The binder covers a surface of Mycoplasma L-threonylcarbamoyladenylate synthase where hydrophobic strand residues lie among loops rich in lysine and arginine.

Target sequence: MIEAWIKEIKSGKAAIIATDSVFGIISKDKDLIYSLKKRPKEKQLILFISSASELPSPIPKDLEELVTSRWPGTFTIIYKGQGYRVPESNLLIKILKKTGPLWSSSANLSGEPVVKDLEEAKSIFGEGILYIKGDVVPTGTPSTIYDYDNKKLVRK

Starting binder, a 68-residue minibinder: QKSLAELSEEEFFELFKRFAKSFDVGDLSEIYRYMKSKGKEEFYDAIYDALERNDDAEKQRLVREFKN

A model of the two together, with the target as the first chain:
Amino acid sequence: MIEAWIKEIKSGKAAIIATDSVFGIISKDKDLIYSLKKRPKEKQLILFISSASELPSPIPKDLEELVTSRWPGTFTIIYKGQGYRVPESNLLIKILKKTGPLWSSSANLSGEPVVKDLEEAKSIFGEGILYIKGDVVPTGTPSTIYDYDNKKLVRK
Amino acid sequence: QKSLAELSEEEFFELFKRFAKSFDVGDLSEIYRYMKSKGKEEFYDAIYDALERNDDAEKQRLVREFKN
């Protein structure tokens, strides 16, 4: 089951999956996420990664210390202009270890509420993508955002 | 779609309010980086704190001051 999902994601398919925050859209194909969400291209996406070792090297020591105490979790950093997070989901981390980093965003059409479950997601996003229940119940809490480049806590 | 610079005070205020609760990291970061690019990042904290207190009058005052 997970091996089939990993294979499809590596081939470029998007997936809808429960995360520790909300239901999310993940893909190796950034443009596909923008298309599915009808999201303006100037709005950033974050990368889900499996561990801090996937951050652009060399990793500053204070950044490594910061994320080690907070990841996995609903803690997003912006580093070298790109947002990163290690989600608190064993299933997602297993997928990420095999696929590498995945682009991610909330599971909604741009400007609309995030989906509450996979049934709603299927009615909105339709066929041709994966629908994975996941191993966690989303908290519904947006992530903390720390902009490391500017040393700024953007959202508590 | 309008850029942040093209928004009226009211539009910017409502966008900030909506983005403060957004599950999309790019939304709120976009506002912060915009305000920083104008050399006025101190208004970001003041507006964000006023939003957390539900102080609508202070939010509107700060947005007006930022835009001027």

All structures and binding outcomes here come from computed models of the complex, not from measurements.

Initially, binder F23 rests against target V22 and the target's G140–P142 loop, while binder D24, D27 and E30 face target R39 and K43. Binder V25 lies on target I46, T76 and I145, and helices 2 and 3 of the binder cover the target's K152–R155 strand. Each design is compared with the parent sequence, the best one so far. Residues belong to the binder unless identified as the target's.

## Design 1

F23L+R33I+Y44D is predicted to weaken binding, and the binder has no reliable modeled position. In the parent sequence, F23 fits against target V22 and P142, R33 forms salt bridges with target D147 and D149, and Y44 covers target K152 and V154. Two aromatic rings and a positive charge disappear together, so the cost cannot be assigned to one substitution.

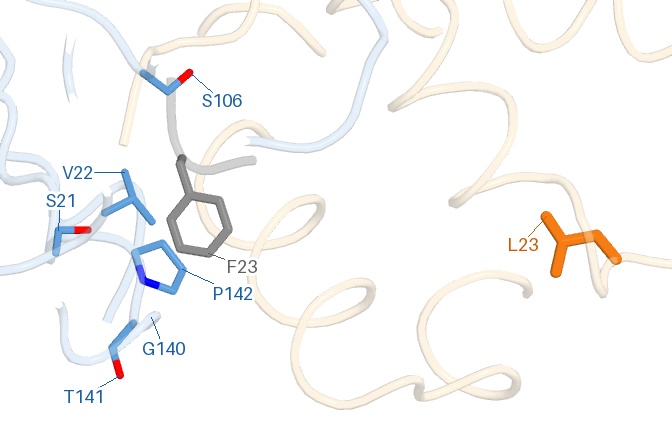
F23L overlaid on the parent complex near target V22 and P142, with the old side chain gray, the new one orange and target residues blue. Only one of the repeated predictions is pictured each time, with dashes for its possible hydrogen bonds; the discussion ignores those that don't recur across predictions.

## Design 2

A20E is disfavored by the calculation. A20, in helix 1, only grazes target R155. Glutamate might seem a natural partner for that arginine, but no dependable complex emerges. The position may not tolerate a larger, charged side chain, though the contacts do not settle this.

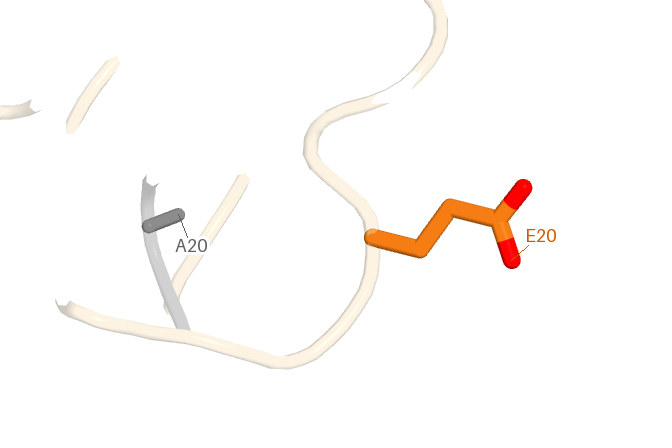
A20E overlaid on the parent complex, with no target residue close enough to draw.

## Design 3

F23H leaves predicted affinity about the same. Histidine keeps the contacts with target V22, G140 and P142 and loses the one with target T141. A smaller, more polar ring appears adequate here, but the parent sequence stays unchanged.

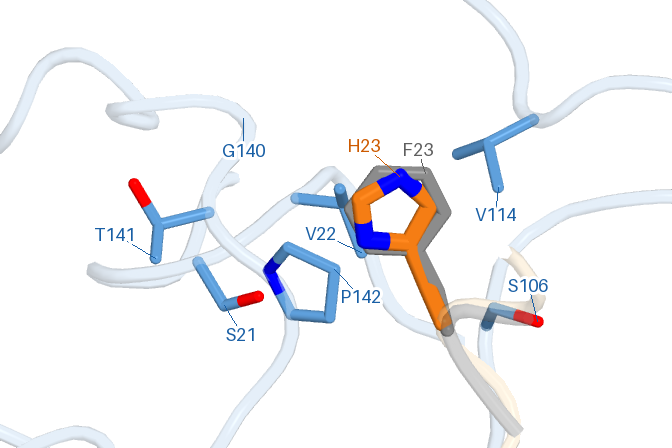
F23H beside target V22, G140, T141 and P142.

## Design 4

F19W+S29D+D45E is expected to hurt, and the model cannot place the binder with confidence. F19 lies at the edge of target K43 and R155, S29 near target I78, I145 and V154, and D45 in a salt bridge with target K152. Aspartate among those hydrophobic residues is a plausible liability, although the bulkier tryptophan or longer glutamate could also contribute.

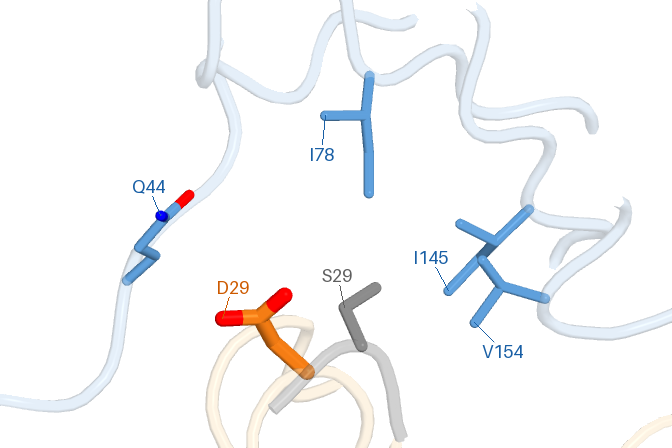
S29D near target Q44, I78, I145 and V154.

## Design 5

Predicted affinity is lower with Y44Q. The tyrosine, in helix 3, lies against target K152 and V154 and hydrogen-bonds to the backbone of the latter. Glutamine can also form hydrogen bonds, yet the binder's placement becomes uncertain, suggesting that the ring's surface and reach matter.

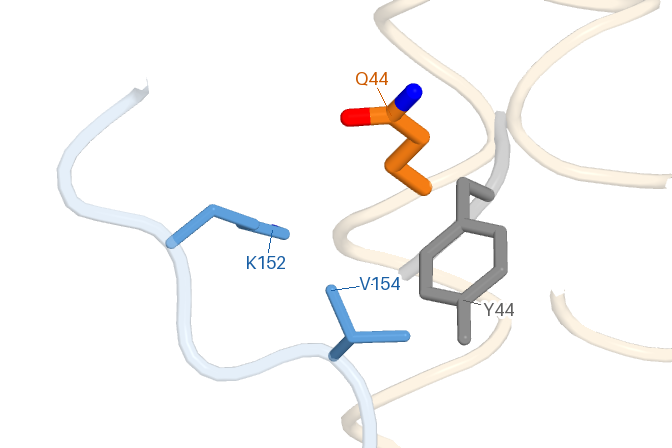
Y44Q overlaid on the parent complex beside target K152 and V154.

## Design 6

F19Y is predicted to strengthen binding. Phenylalanine only brushes target K43 and R155, whereas tyrosine hydrogen-bonds to target K43. Elsewhere, D24 gains a hydrogen bond to the backbone of target S106, and Y44 loses its packing against target K152. The added hydroxyl probably helps by giving the ring a polar partner. F19Y enters the parent sequence.

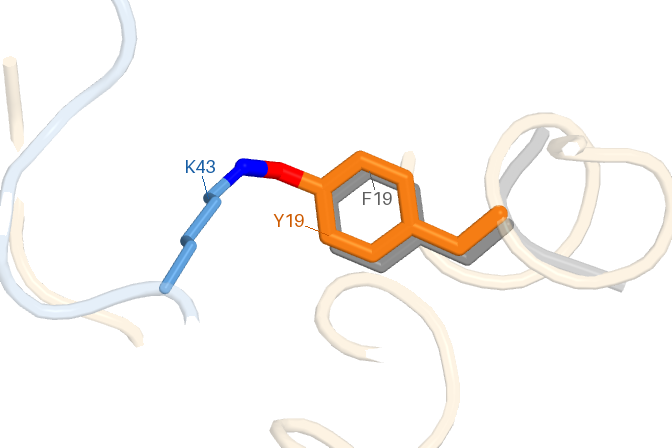
F19Y beside target K43.

## Design 7

The calculation favors F23H+R33Y+A57E. H23 covers less of the target than phenylalanine but hydrogen-bonds to the backbone of target G140. Y33 trades a salt bridge with target D147 for packing against target I78, while position 57 stays outside the interface. D24 loses its hydrogen bonds to target S106 and its packing against target R39.

Since F23H alone was neutral earlier, the gain may come from the other substitutions or from the combination. All three are carried forward.

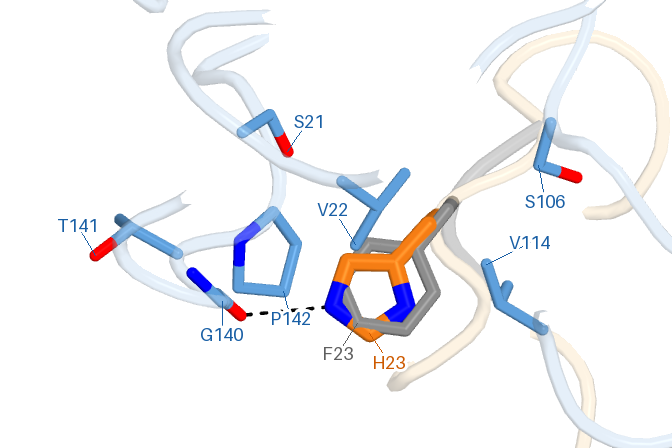
F23H near target V22, V114, G140 and P142.

## Design 8

Y32T+Y33H+E41P is predicted to be very harmful, leaving no credible binding arrangement. Y32 had hydrogen-bonded to target D147 and covered target K152 and V154, which short threonine is unlikely to reproduce. Y33 had rested on target I78, and E41 had scarcely reached target K152. Proline may also distort helix 3, so several causes are possible.

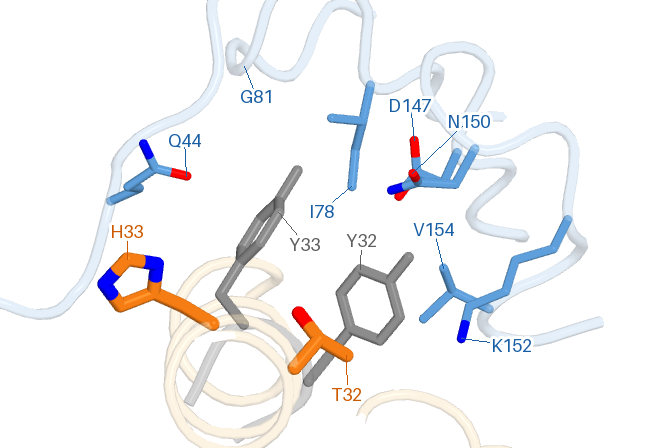
Y32T and Y33H near target I78, D147, N150, K152 and V154.

## Design 9

Predicted affinity is far lower for H23V+D24E+E41K, whose position on the target is unresolved. Valine cannot supply the side-chain hydrogen bond from H23 to target G140. D24 forms salt bridges with target K37 and R39 and a hydrogen bond with target S105, a network that longer glutamate may fit poorly. K41 also brings positive charge near target K152. These effects cannot be separated.

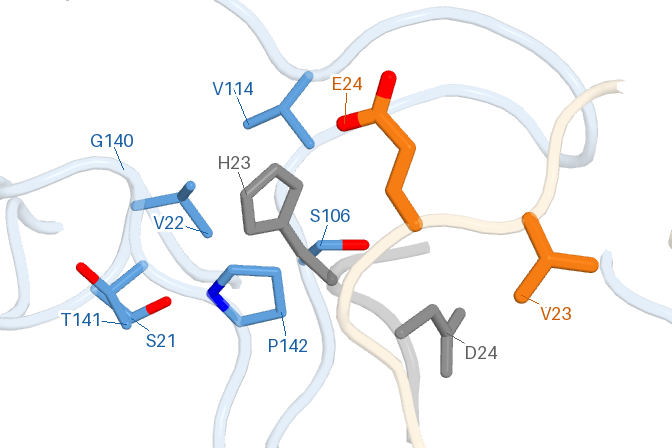
H23V and D24E overlaid on the parent complex, with target S21, V22, S106, G140 and P142 drawn.

## Design 10

A5S+E42D+E52M is predicted to be harmless, with no clear benefit. Positions 5 and 42 have no lasting target contact before or after. M52 gives up the salt bridge from E52 to target K156, while D24 regains contacts with target R39 and S106. Either that bridge contributes little or the changes offset each other. None is retained.

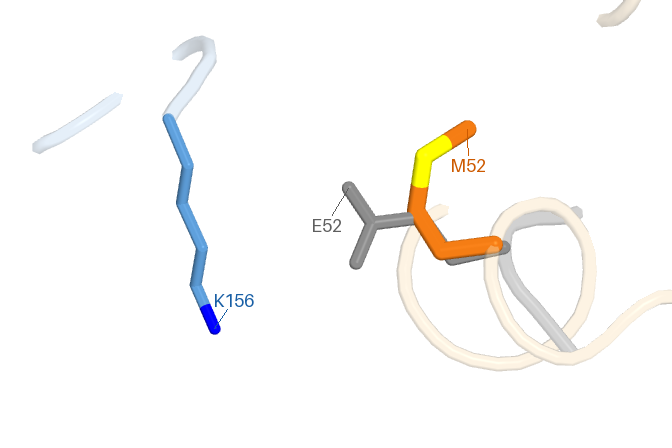
E52M near target K156.

## Design 11

S29L is expected to help. Serine at this helix 2 position makes only glancing contact with target Q44, whereas leucine packs against target I78. The larger nonpolar side chain probably fills space over the hydrophobic strands, a reading consistent with the poor prediction for the design containing S29D. L29 joins the parent sequence.

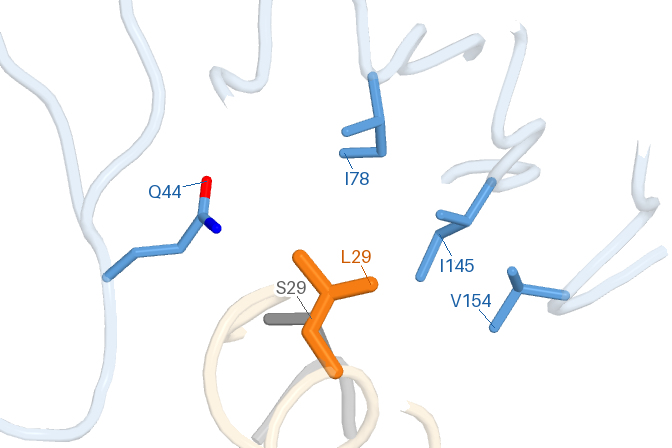
S29L among target Q44, I78, I145 and V154.

## Design 12

E41Y makes little difference to predicted binding. Tyrosine lies against target K152, which glutamate hardly reaches, but V25 loses contact with target T76 and D27 loses its salt bridge to target R39. The local gain may be canceled elsewhere, and the parent sequence keeps E41.

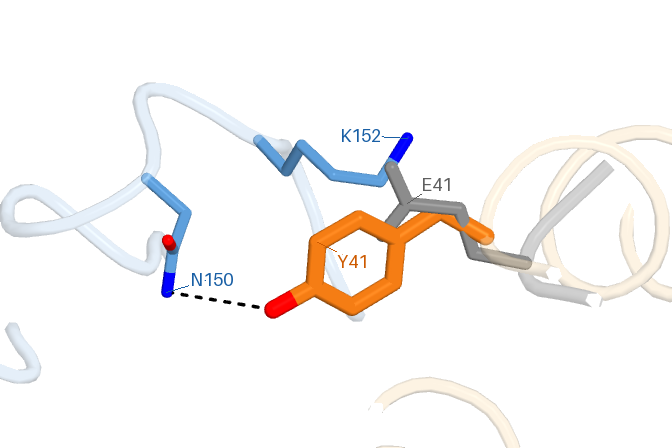
E41Y near target N150 and K152.

## Design 13

H23F is strongly disfavored by the calculation, and no trustworthy complex results. Phenylalanine cannot make histidine's hydrogen bond to the backbone of target G140. The reverse exchange was neutral in Design 3, where that bond was absent, so histidine's value appears to depend on the substitutions accumulated around it.

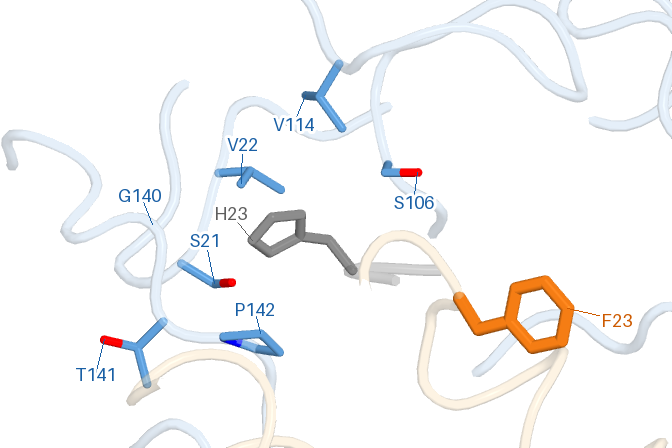
H23F overlaid on the parent complex beside target V22, G140 and P142.

## Design 14

Predicted affinity is higher with E41S. Serine, like glutamate, barely reaches target K152, but Y48 gains a hydrogen bond to the backbone of target K156. A small side chain may let helix 3 settle more favorably, although the local contacts do not explain the gain. S41 is carried forward.

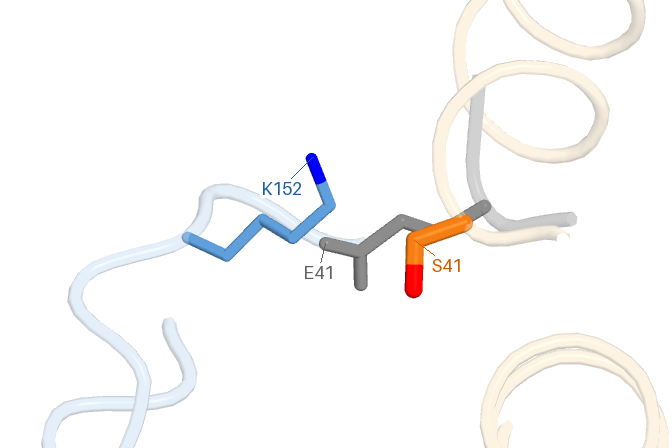
E41S near target K152.

## Design 15

Y19A+H23F+K36H is predicted to weaken binding greatly. A19 loses the hydrogen bond to target K43. F23 packs against target V22 and the G140–P142 loop but lacks histidine's backbone hydrogen bond. H36 adds a hydrogen bond to its existing neighbor, target N150, while D27 loses its salt bridge to target R39. Designs 6 and 13 point to positions 19 and 23 as the likely sources of the loss.

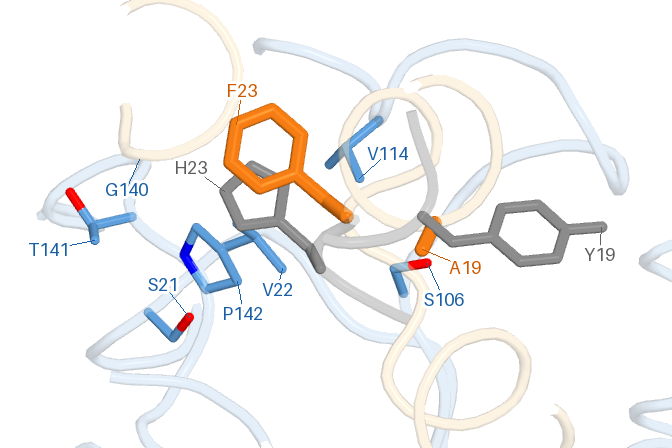
H23F and Y19A, with target V22, G140, T141 and P142 drawn.

## Design 16

With N54G, predicted affinity is essentially unchanged. Neither side chain at this loop position has a persistent target contact. The salt bridge between D27 and target R39 disappears again without evident cost, suggesting that it is dispensable. The substitution is not kept.

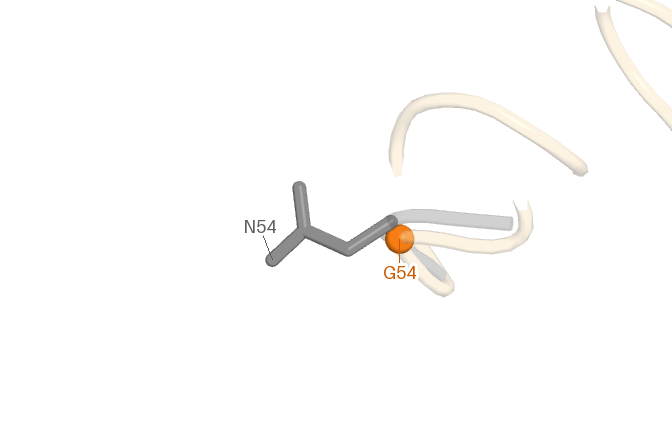
N54G, with no target residue near enough to draw.

## Design 17

F13A+K36L+F43L is predicted to be helpful. Positions 13 and 43 have no steady target contact in either form. K36 packs against target N150, whereas L36 only skims target D147 and N150, and S41 now rests against target K152. The contacts offer little explanation, and changes within the binder's own fold may contribute. All three substitutions are retained, with none individually credited.

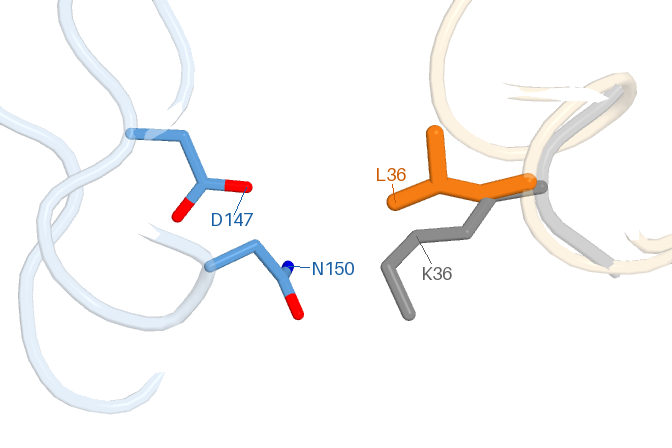
K36L near target D147 and N150.

## What the target favors

Design 17 is the best overall, with far higher predicted affinity than the starting binder and a confidently modeled interface. It carries F13A+F19Y+F23H+S29L+R33Y+K36L+E41S+F43L+A57E.

Final sequence: QKSLAELSEEEFAELFKRYAKSHDVGDLLEIYYYMLSKGKSELYDAIYDALERNDDEEKQRLVREFKN

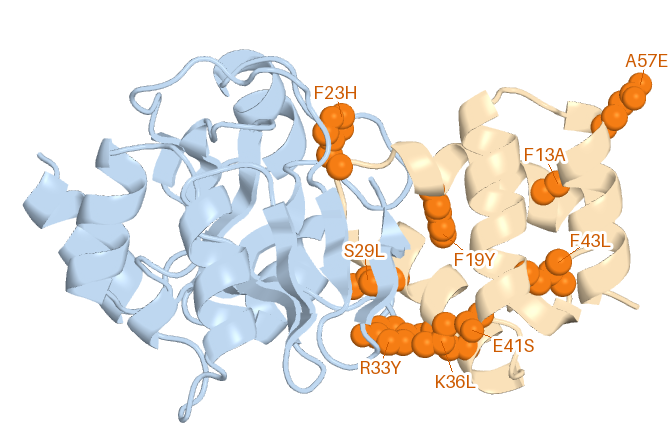
The final complex, with the target pale blue, the binder pale orange and the substituted side chains as orange spheres.

The predictions favor a nonpolar center bordered by well-placed polar groups. V25 covers target I46 and I145, L28 covers target V154 and R155, and leucine is preferred to serine at position 29, against target I78. Around them, tyrosine at 19 reaches target K43, and histidine at 23 bonds to the backbone of target G140.

Along the target's terminal strand, the favored design keeps tyrosines at 32, 44 and 48, which combine packing with hydrogen bonds to target D147, V154 and K156, respectively. The backbone at positions 20 and 22 bonds to target R155. Aspartates meet the basic residues: D24 pairs with target K37 and R39, D27 with target K43, and D45 with target K152. These are features of the model, and most were not tested singly. Small serine is favored at 41.

The calculations argue against glutamate at 20, glutamine at 44, and phenylalanine at 23 once histidine's hydrogen bond is established. Aspartate at 29, threonine at 32, glutamate at 24, and proline or lysine at 41 also warrant caution, although each appears only alongside other substitutions.